The target was a bacterial plasmid stabilization system protein, with the sequence: MKYSFHPEAEIEFIEAIEYYEERESGLGYDFAIEVYSAIERMIAFPKAWPIIEEDIRRSLVRRFPYGILYSAEKEGVCIVAVMHLHREPKYWKHRI

Its site was largely helical, combining hydrophobic side chains with a cluster of glutamates beside a short loop. The binder was an antibody Fv, numbered here sequentially along each chain. All structures and binding outcomes came from prediction, and nothing was measured.

The starting design was: VH: QVQLQQSGAELVKPGASVKLSCKASGYTFTDYYMNWVRQRPEQGLEWIGWIDPEKGLIQYNEKFKGKATLTTDTSSSTAYMQLSRLTSEDSAVYFCARSLKSSPGDYWGQGTLVTVSA VL: DIVMTQSPATLSVTPGDRVSLSCRASQSNIFFLHWYQQKSHESPRLLIKYLSRRESGIPSRFSGSGSGSDFTLSINSVEPEDVGVYYCQNTFNLPFTFGAGTKLELK

This is the structural model for those sequences.
Amino acid sequence: MKYSFHPEAEIEFIEAIEYYEERESGLGYDFAIEVYSAIERMIAFPKAWPIIEEDIRRSLVRRFPYGILYSAEKEGVCIVAVMHLHREPKYWKHRI
Amino acid sequence: QVQLQQSGAELVKPGASVKLSCKASGYTFTDYYMNWVRQRPEQGLEWIGWIDPEKGLIQYNEKFKGKATLTTDTSSSTAYMQLSRLTSEDSAVYFCARSLKSSPGDYWGQGTLVTVSA
Amino acid sequence: DIVMTQSPATLSVTPGDRVSLSCRASQSNIFFLHWYQQKSHESPRLLIKYLSRRESGIPSRFSGSGSGSDFTLSINSVEPEDVGVYYCQNTFNLPFTFGAGTKLELK
Repeated sequence: MKYSFHPEAEIEFIEAIEYYEERESGLGYDFAIEVYSAIERMIAFPKAWPIIEEDIRRSLVRRFPYGILYSAEKEGVCIVAVMHLHREPKYWKHRI
Repeated sequence: QVQLQQSGAELVKPGASVKLSCKASGYTFTDYYMNWVRQRPEQGLEWIGWIDPEKGLIQYNEKFKGKATLTTDTSSSTAYMQLSRLTSEDSAVYFCARSLKSSPGDYWGQGTLVTVSA
Repeated sequence: DIVMTQSPATLSVTPGDRVSLSCRASQSNIFFLHWYQQKSHESPRLLIKYLSRRESGIPSRFSGSGSGSDFTLSINSVEPEDVGVYYCQNTFNLPFTFGAGTKLELK
């Protein structure tokens, strides 16, 4: 396995998928594709993005106002949050 | 209330074609995809394909290409599936189900029984 | 095609039991995973969408969970009306695929 989700990050991801699909048919799928594309880039280049806090890095999701917060691990990446950029900046800290 | 009303049971001979209908009411027909699903006796569910009534886009399960043809009539809010060159293996209940592009079917028709008998 | 494998094929229960139905995908990290209930001679009914989001009108005793490729539909206190066949479905990859179903029946 090359990556994993924190349980709360999983919930954020599926909530966003449904939110976008309800806004426009196919938009939730597009969101998921952009998230997976960002994760592929993280796996290929785990340290390409700067640390924002406590070994957590952030990569932006294309087209959507979301960032993916992750930690680089020896065996891949751990997704800590699928974060809407307007949320309180540190709401996710209890996950680490 | 969202409702999908399917056409009545069909009894047909091998080699024939049949055209099934699914009339939608209670929502804007062109805002949703229409899916078709087969359920053979004592078996599970098989996705046949979907059609986007707004844009005319169609996706088929490869297993059903050449067997099923999906169309819509937006003026009557009706989706159709034609099944051609029927064999006994096509005997099944056929459902229509509404969805968004990659969403599950949230409303289903009552099903149409097709029986292919010599 | 993504293969969806459901187990057990049949589950015999007593009203009030807590039960779990398993669905395994042949591909990891599936989030477009949904659950349906089909009662005898009825059309399928959507229960859970996107792993764990309960459809409106579905009793709270139904819940979905899972991660990676292993997913579970849970019923925390089975009622007699819950008898039927339960299907999982993938809608991320074409063709969309269903599991073979788990039949829930009363002892």

In round 1, heavy-chain Y33D and S99D came out far behind the starting design in the prediction. Heavy-chain Tyr33 had only grazed target Ser25, Ser99 had no steady contact, and the variant could not be placed reliably. Two added carboxylates may have been repelled by the acidic site. The starting sequence remained the working design.

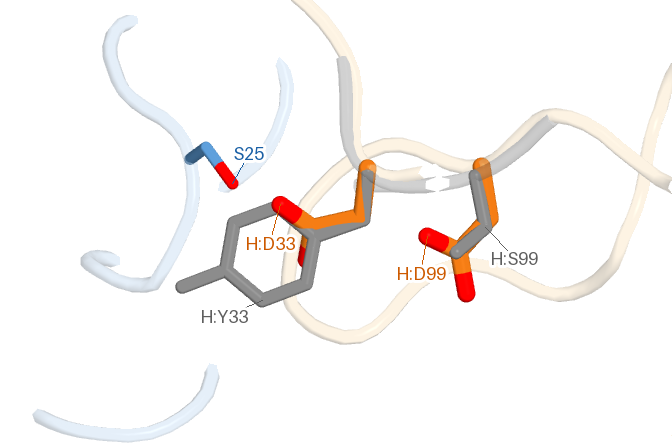
Heavy-chain Y33D and S99D are overlaid on the earlier pose near target Ser25, with old side chains gray, new ones orange and target residues blue. Each close-up shows one of several predicted models, with close polar atoms joined by dashes; the discussion ignores those that don't recur across predictions.

Round 2, light-chain F31W and F32Y, was computed to be strongly unfavorable. Light-chain Phe31 had rested against target Phe5, Glu10, Phe13, Ile14 and Tyr36, and Phe32 against target Ile17, Tyr29 and Ala32. No convincing complex remained, perhaps because these snug positions could not take a larger ring or an added hydroxyl.

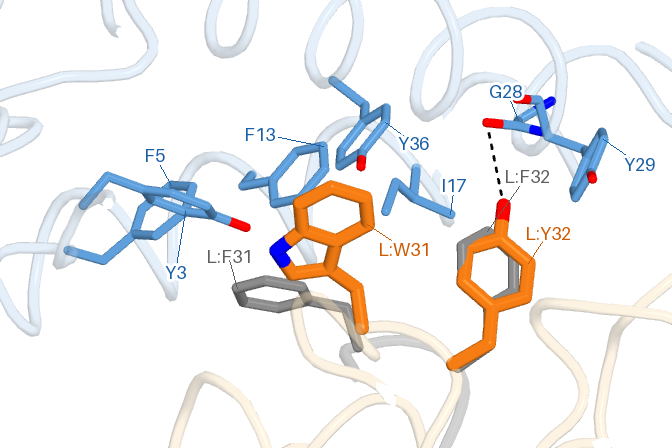
Light-chain F31W and F32Y are shown with target Phe5, Phe13, Ile17, Tyr29 and Tyr36.

Round 3 combined heavy-chain L100V, S102Y and S103K with light-chain F92A, and fell far behind in the prediction. Heavy-chain Leu100 had lain against target Glu21 and Ser25, Ser102 against target Tyr29, and Ser103 just within reach of target Glu21. Light-chain Phe92 had covered target Tyr29, Ile33 and Tyr36. Removing that ring plausibly contributed, but the variant's pose was uncertain and no mutation was isolated.

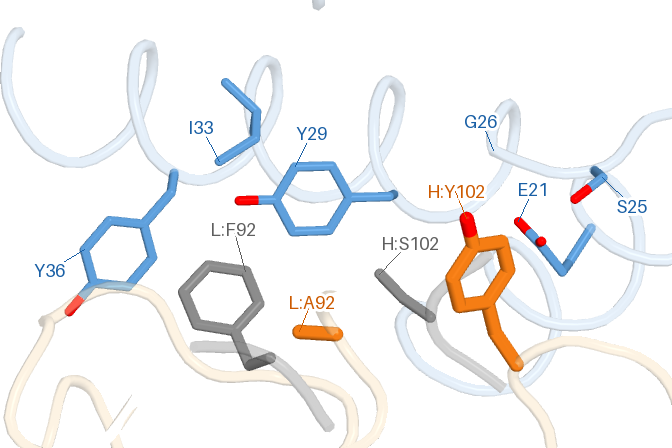
Light-chain F92A and heavy-chain S102Y are shown with target Glu21, Tyr29, Ile33 and Tyr36.

Heavy-chain K101Y, alone in round 4, was computed to be highly unfavorable. Heavy-chain Lys101, in CDR-H3, had formed backbone hydrogen bonds with target Glu21 and Ser25 and touched Gly26. Tyrosine gave no dependable pose in this background, which those contacts did not explain.

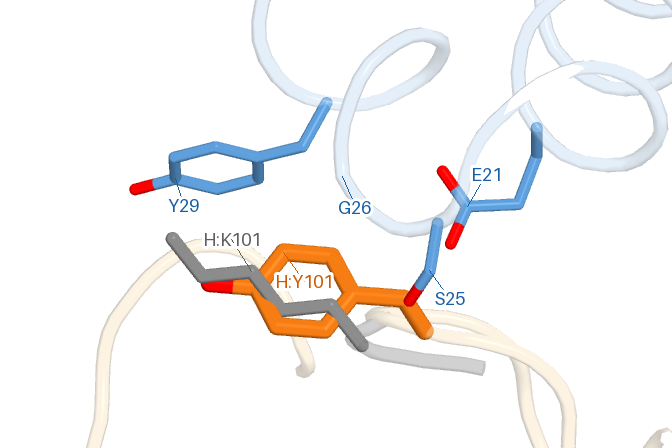
Heavy-chain K101Y is shown with target Glu21, Ser25, Gly26 and Tyr29.

In round 5, heavy-chain L100K with light-chain K49R, L51V and R53V came out far behind in the prediction, without a reliable pose. Light-chain Lys49 had formed a salt bridge with target Glu18, and Arg53 with both Glu15 and Glu18, while light-chain Leu51 had touched target Ile14. Valine could not replace the arginine's charge, one possible cause among four changes.

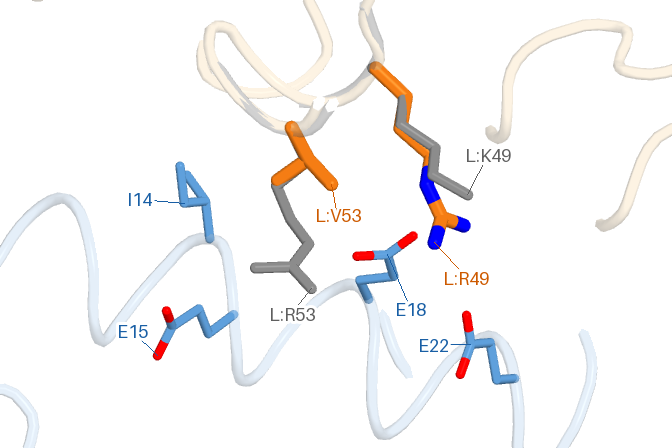
Light-chain R53V and K49R are overlaid on the earlier pose near target Ile14, Glu15 and Glu18.

The pairing of heavy-chain L100F and light-chain L51P in round 6 was also computed to be very unfavorable, and its placement was uncertain. Phenylalanine may have crowded target Glu21 and Ser25, or proline may have distorted CDR-L2 beside target Ile14.

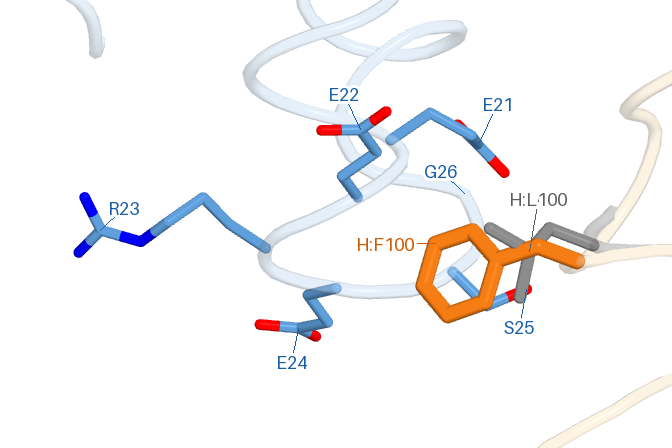
Heavy-chain L100F is overlaid on the earlier pose near target Glu21, Glu22 and Ser25.

Round 7 introduced light-chain I30G, which came out ahead in the prediction. Light-chain Ile30 had made no steady contact, and glycine only brushed target Tyr36, but the neighboring contacts shifted. Light-chain Asn29 lost its hold on target Tyr3 and Tyr36, while light-chain Phe31 and Phe92 gained backbone hydrogen bonds with target Tyr36 and Tyr29, respectively. Glycine's small size and flexibility probably let CDR-L1 settle differently. This became the working design.

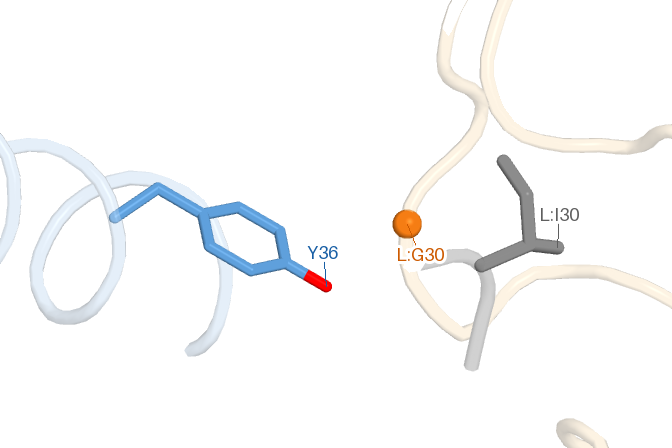
Light-chain I30G is shown with target Tyr36.

In round 8, heavy-chain K101Y together with light-chain F31H was computed to be favorable. Heavy-chain Tyr101 kept the backbone hydrogen bonds and reached target Tyr29. Light-chain His31 retained the phenylalanine's contacts and added hydrogen bonds to target Glu10 and Tyr36, suggesting that a compact polar ring suited this partly polar pocket. Light-chain Lys49 also lay closer against target Glu18. Both mutations were kept. The contrast with round 4 implied that Tyr101 depended on its context, which now included light-chain Gly30 and His31.

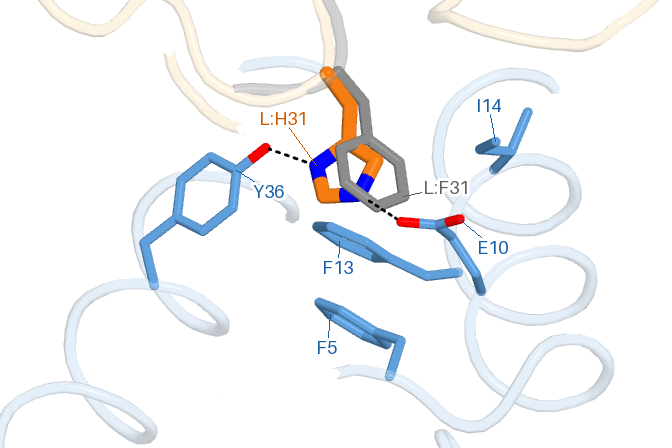
Light-chain F31H is shown with target Phe5, Glu10, Phe13, Ile14 and Tyr36.

Round 9 tested light-chain R53V alone, and it finished far behind the working design in the prediction. Light-chain Arg53 had leaned on target Ile14 and Glu18 and formed salt bridges with Glu15 and Glu18. With a short, neutral valine there, no credible pose was found, pointing to a need for reach and positive charge.

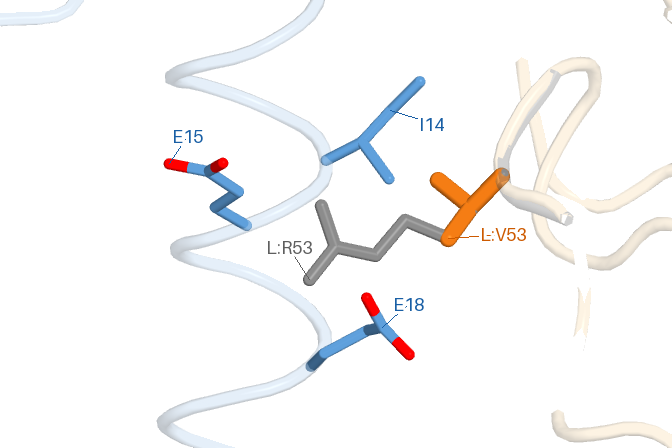
Light-chain R53V is overlaid on the earlier pose near target Ile14, Glu15 and Glu18.

Heavy-chain Y101Q and light-chain Y50V, in round 10, were computed to be unfavorable. Heavy-chain Gln101 lost the contact with target Tyr29 and the backbone hydrogen bond with Glu21. Light-chain Val50 still touched target Ile14, Ile17 and Glu18, but nearby Arg53 lost its salt bridges. Either aromatic ring may have helped to position the surrounding polar contacts.

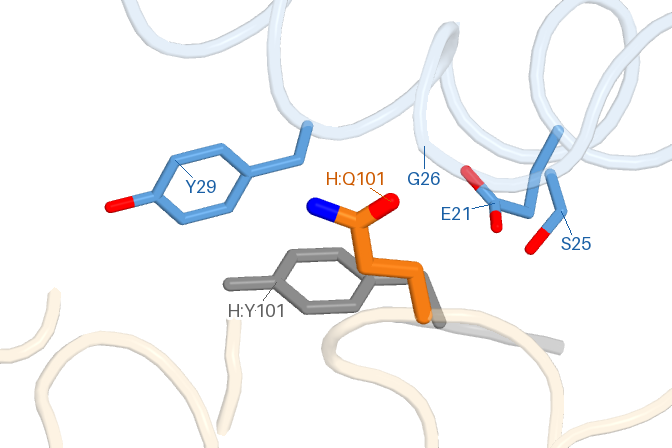
Heavy-chain Y101Q is shown with target Glu21, Ser25, Gly26 and Tyr29.

Round 11 paired light-chain F32Y with Y50N and came out far behind in the prediction, with no trustworthy pose. Both original rings had contacted target Ile17, so added polarity may have been costly on this hydrophobic patch. F32Y had now appeared in two large predicted setbacks, though never alone.

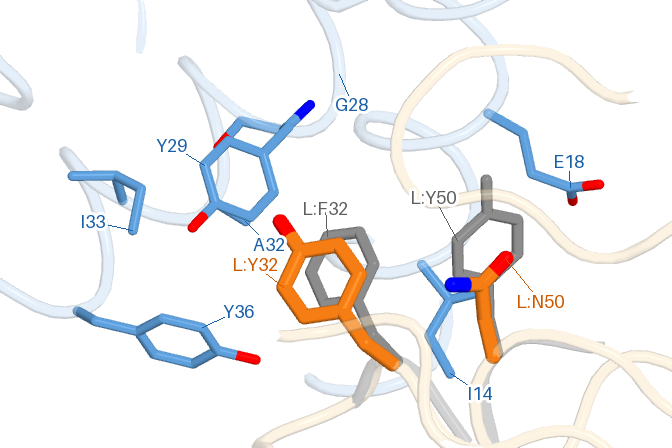
Light-chain F32Y and Y50N are overlaid on the earlier pose near target Ile14, Glu18, Tyr29 and Ala32.

In round 12, heavy-chain G105F came out about level in the prediction. Neither residue made steady contact with the target, so the added ring apparently had nothing to engage, and light-chain Phe32 slipped off target Ile17. The mutation was not kept.

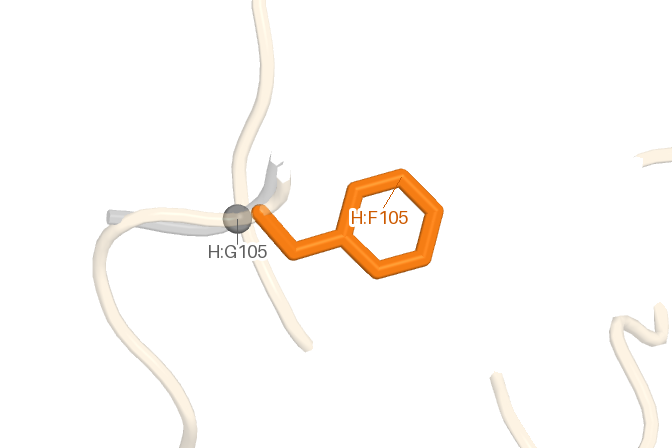
Heavy-chain G105F is shown with no target residue close enough to draw.

Heavy-chain S102N was computed to be unfavorable in round 13. Asparagine still met target Tyr29, but heavy-chain Leu100 drew away from target Ser25, and light-chain Lys49 sat less closely against target Glu18. The larger side chain may have nudged the interface out of place.

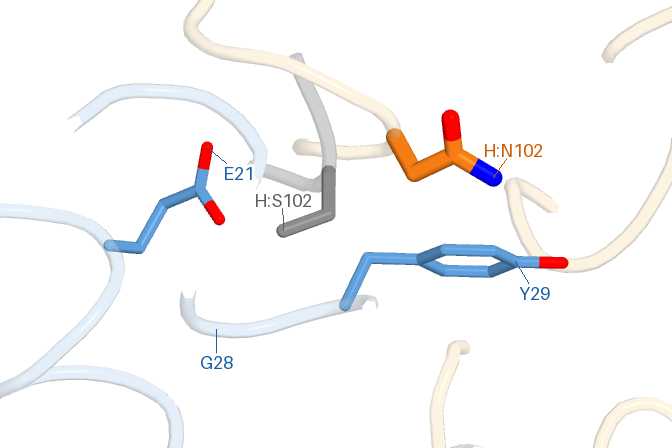
Heavy-chain S102N is shown with target Glu21, Gly28 and Tyr29.

Round 14 brought heavy-chain E54K, L57T and L100R together with light-chain E55F, and came out ahead in the prediction. Heavy-chain Arg100 kept the leucine's contacts with target Glu21 and Ser25 and added a hydrogen bond to the Glu22 backbone, although light-chain Lys49 eased away from target Glu18 while keeping its salt bridge. The other three positions had no steady contact before or after. The set also raised the binder's net charge, which may have suited the acidic site, so arginine could not take sole credit. All four entered the working design.

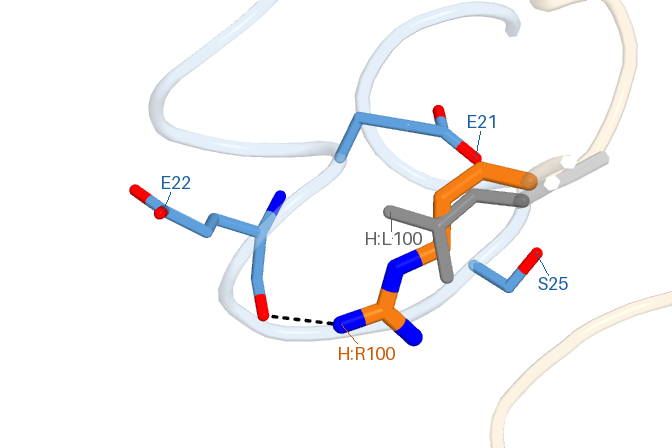
Heavy-chain L100R is shown with target Glu21, Glu22 and Ser25.

In round 15, heavy-chain Y101H with light-chain G30A, Y50N and L51V was computed to be strongly unfavorable. Heavy-chain His101 preserved the tyrosine's contacts, and light-chain Ala30 pressed against target Tyr36. Light-chain Asn50, however, lost target Ile17 and Glu18 and scarcely reached Ile14, while Val51 lost the leucine's faint touch on target Glu10. The missing ring at light-chain position 50 was the most visible change, though not a proven cause.

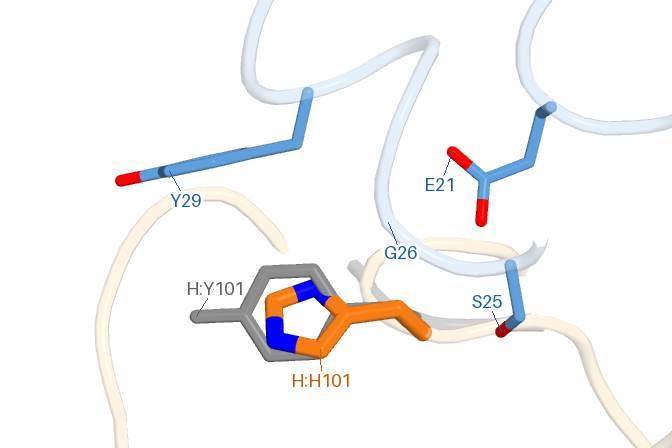
Heavy-chain Y101H is shown with target Glu21, Ser25, Gly26 and Tyr29.

The round 14 design was the best overall, with a confidently modelled interface, and came out far ahead of the start in the prediction. It carried heavy-chain E54K, L57T, L100R and K101Y, and light-chain I30G, F31H and E55F.

Its sequence was: VH: QVQLQQSGAELVKPGASVKLSCKASGYTFTDYYMNWVRQRPEQGLEWIGWIDPKKGTIQYNEKFKGKATLTTDTSSSTAYMQLSRLTSEDSAVYFCARSRYSSPGDYWGQGTLVTVSA VL: DIVMTQSPATLSVTPGDRVSLSCRASQSNGHFLHWYQQKSHESPRLLIKYLSRRFSGIPSRFSGSGSGSDFTLSINSVEPEDVGVYYCQNTFNLPFTFGAGTKLELK

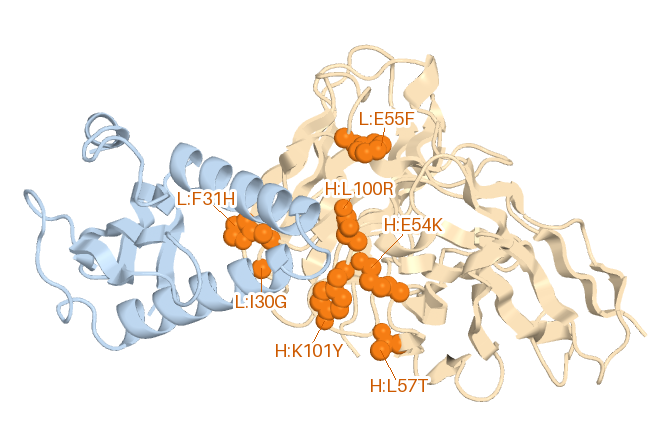
The final complex is shown with the target pale blue, the binder pale orange and the changed side chains as orange spheres.

Overall, the predictions favored aromatic cover for the target's hydrophobic face, from light-chain Phe32, Tyr50 and Phe92, with a compact hydrogen-bonding ring, light-chain His31, between target Glu10 and Tyr36. They favored positive charge opposite target Glu15 and Glu18, from light-chain Lys49 and especially Arg53. Around target Glu21 to Tyr29, the preferred combination was a long hydrogen-bond donor at heavy-chain position 100, tyrosine at 101 alongside the light-chain changes, and a small serine at 102. Single mutations supported light-chain Gly30 and Arg53 and heavy-chain Ser102, whereas the other preferences rested on contacts and combined mutations. The predictions argued against removing the arginine's salt bridges or enlarging the serine and, less directly, against adding acidic residues, enlarging the CDR-L1 rings, or replacing the interface aromatics with small side chains.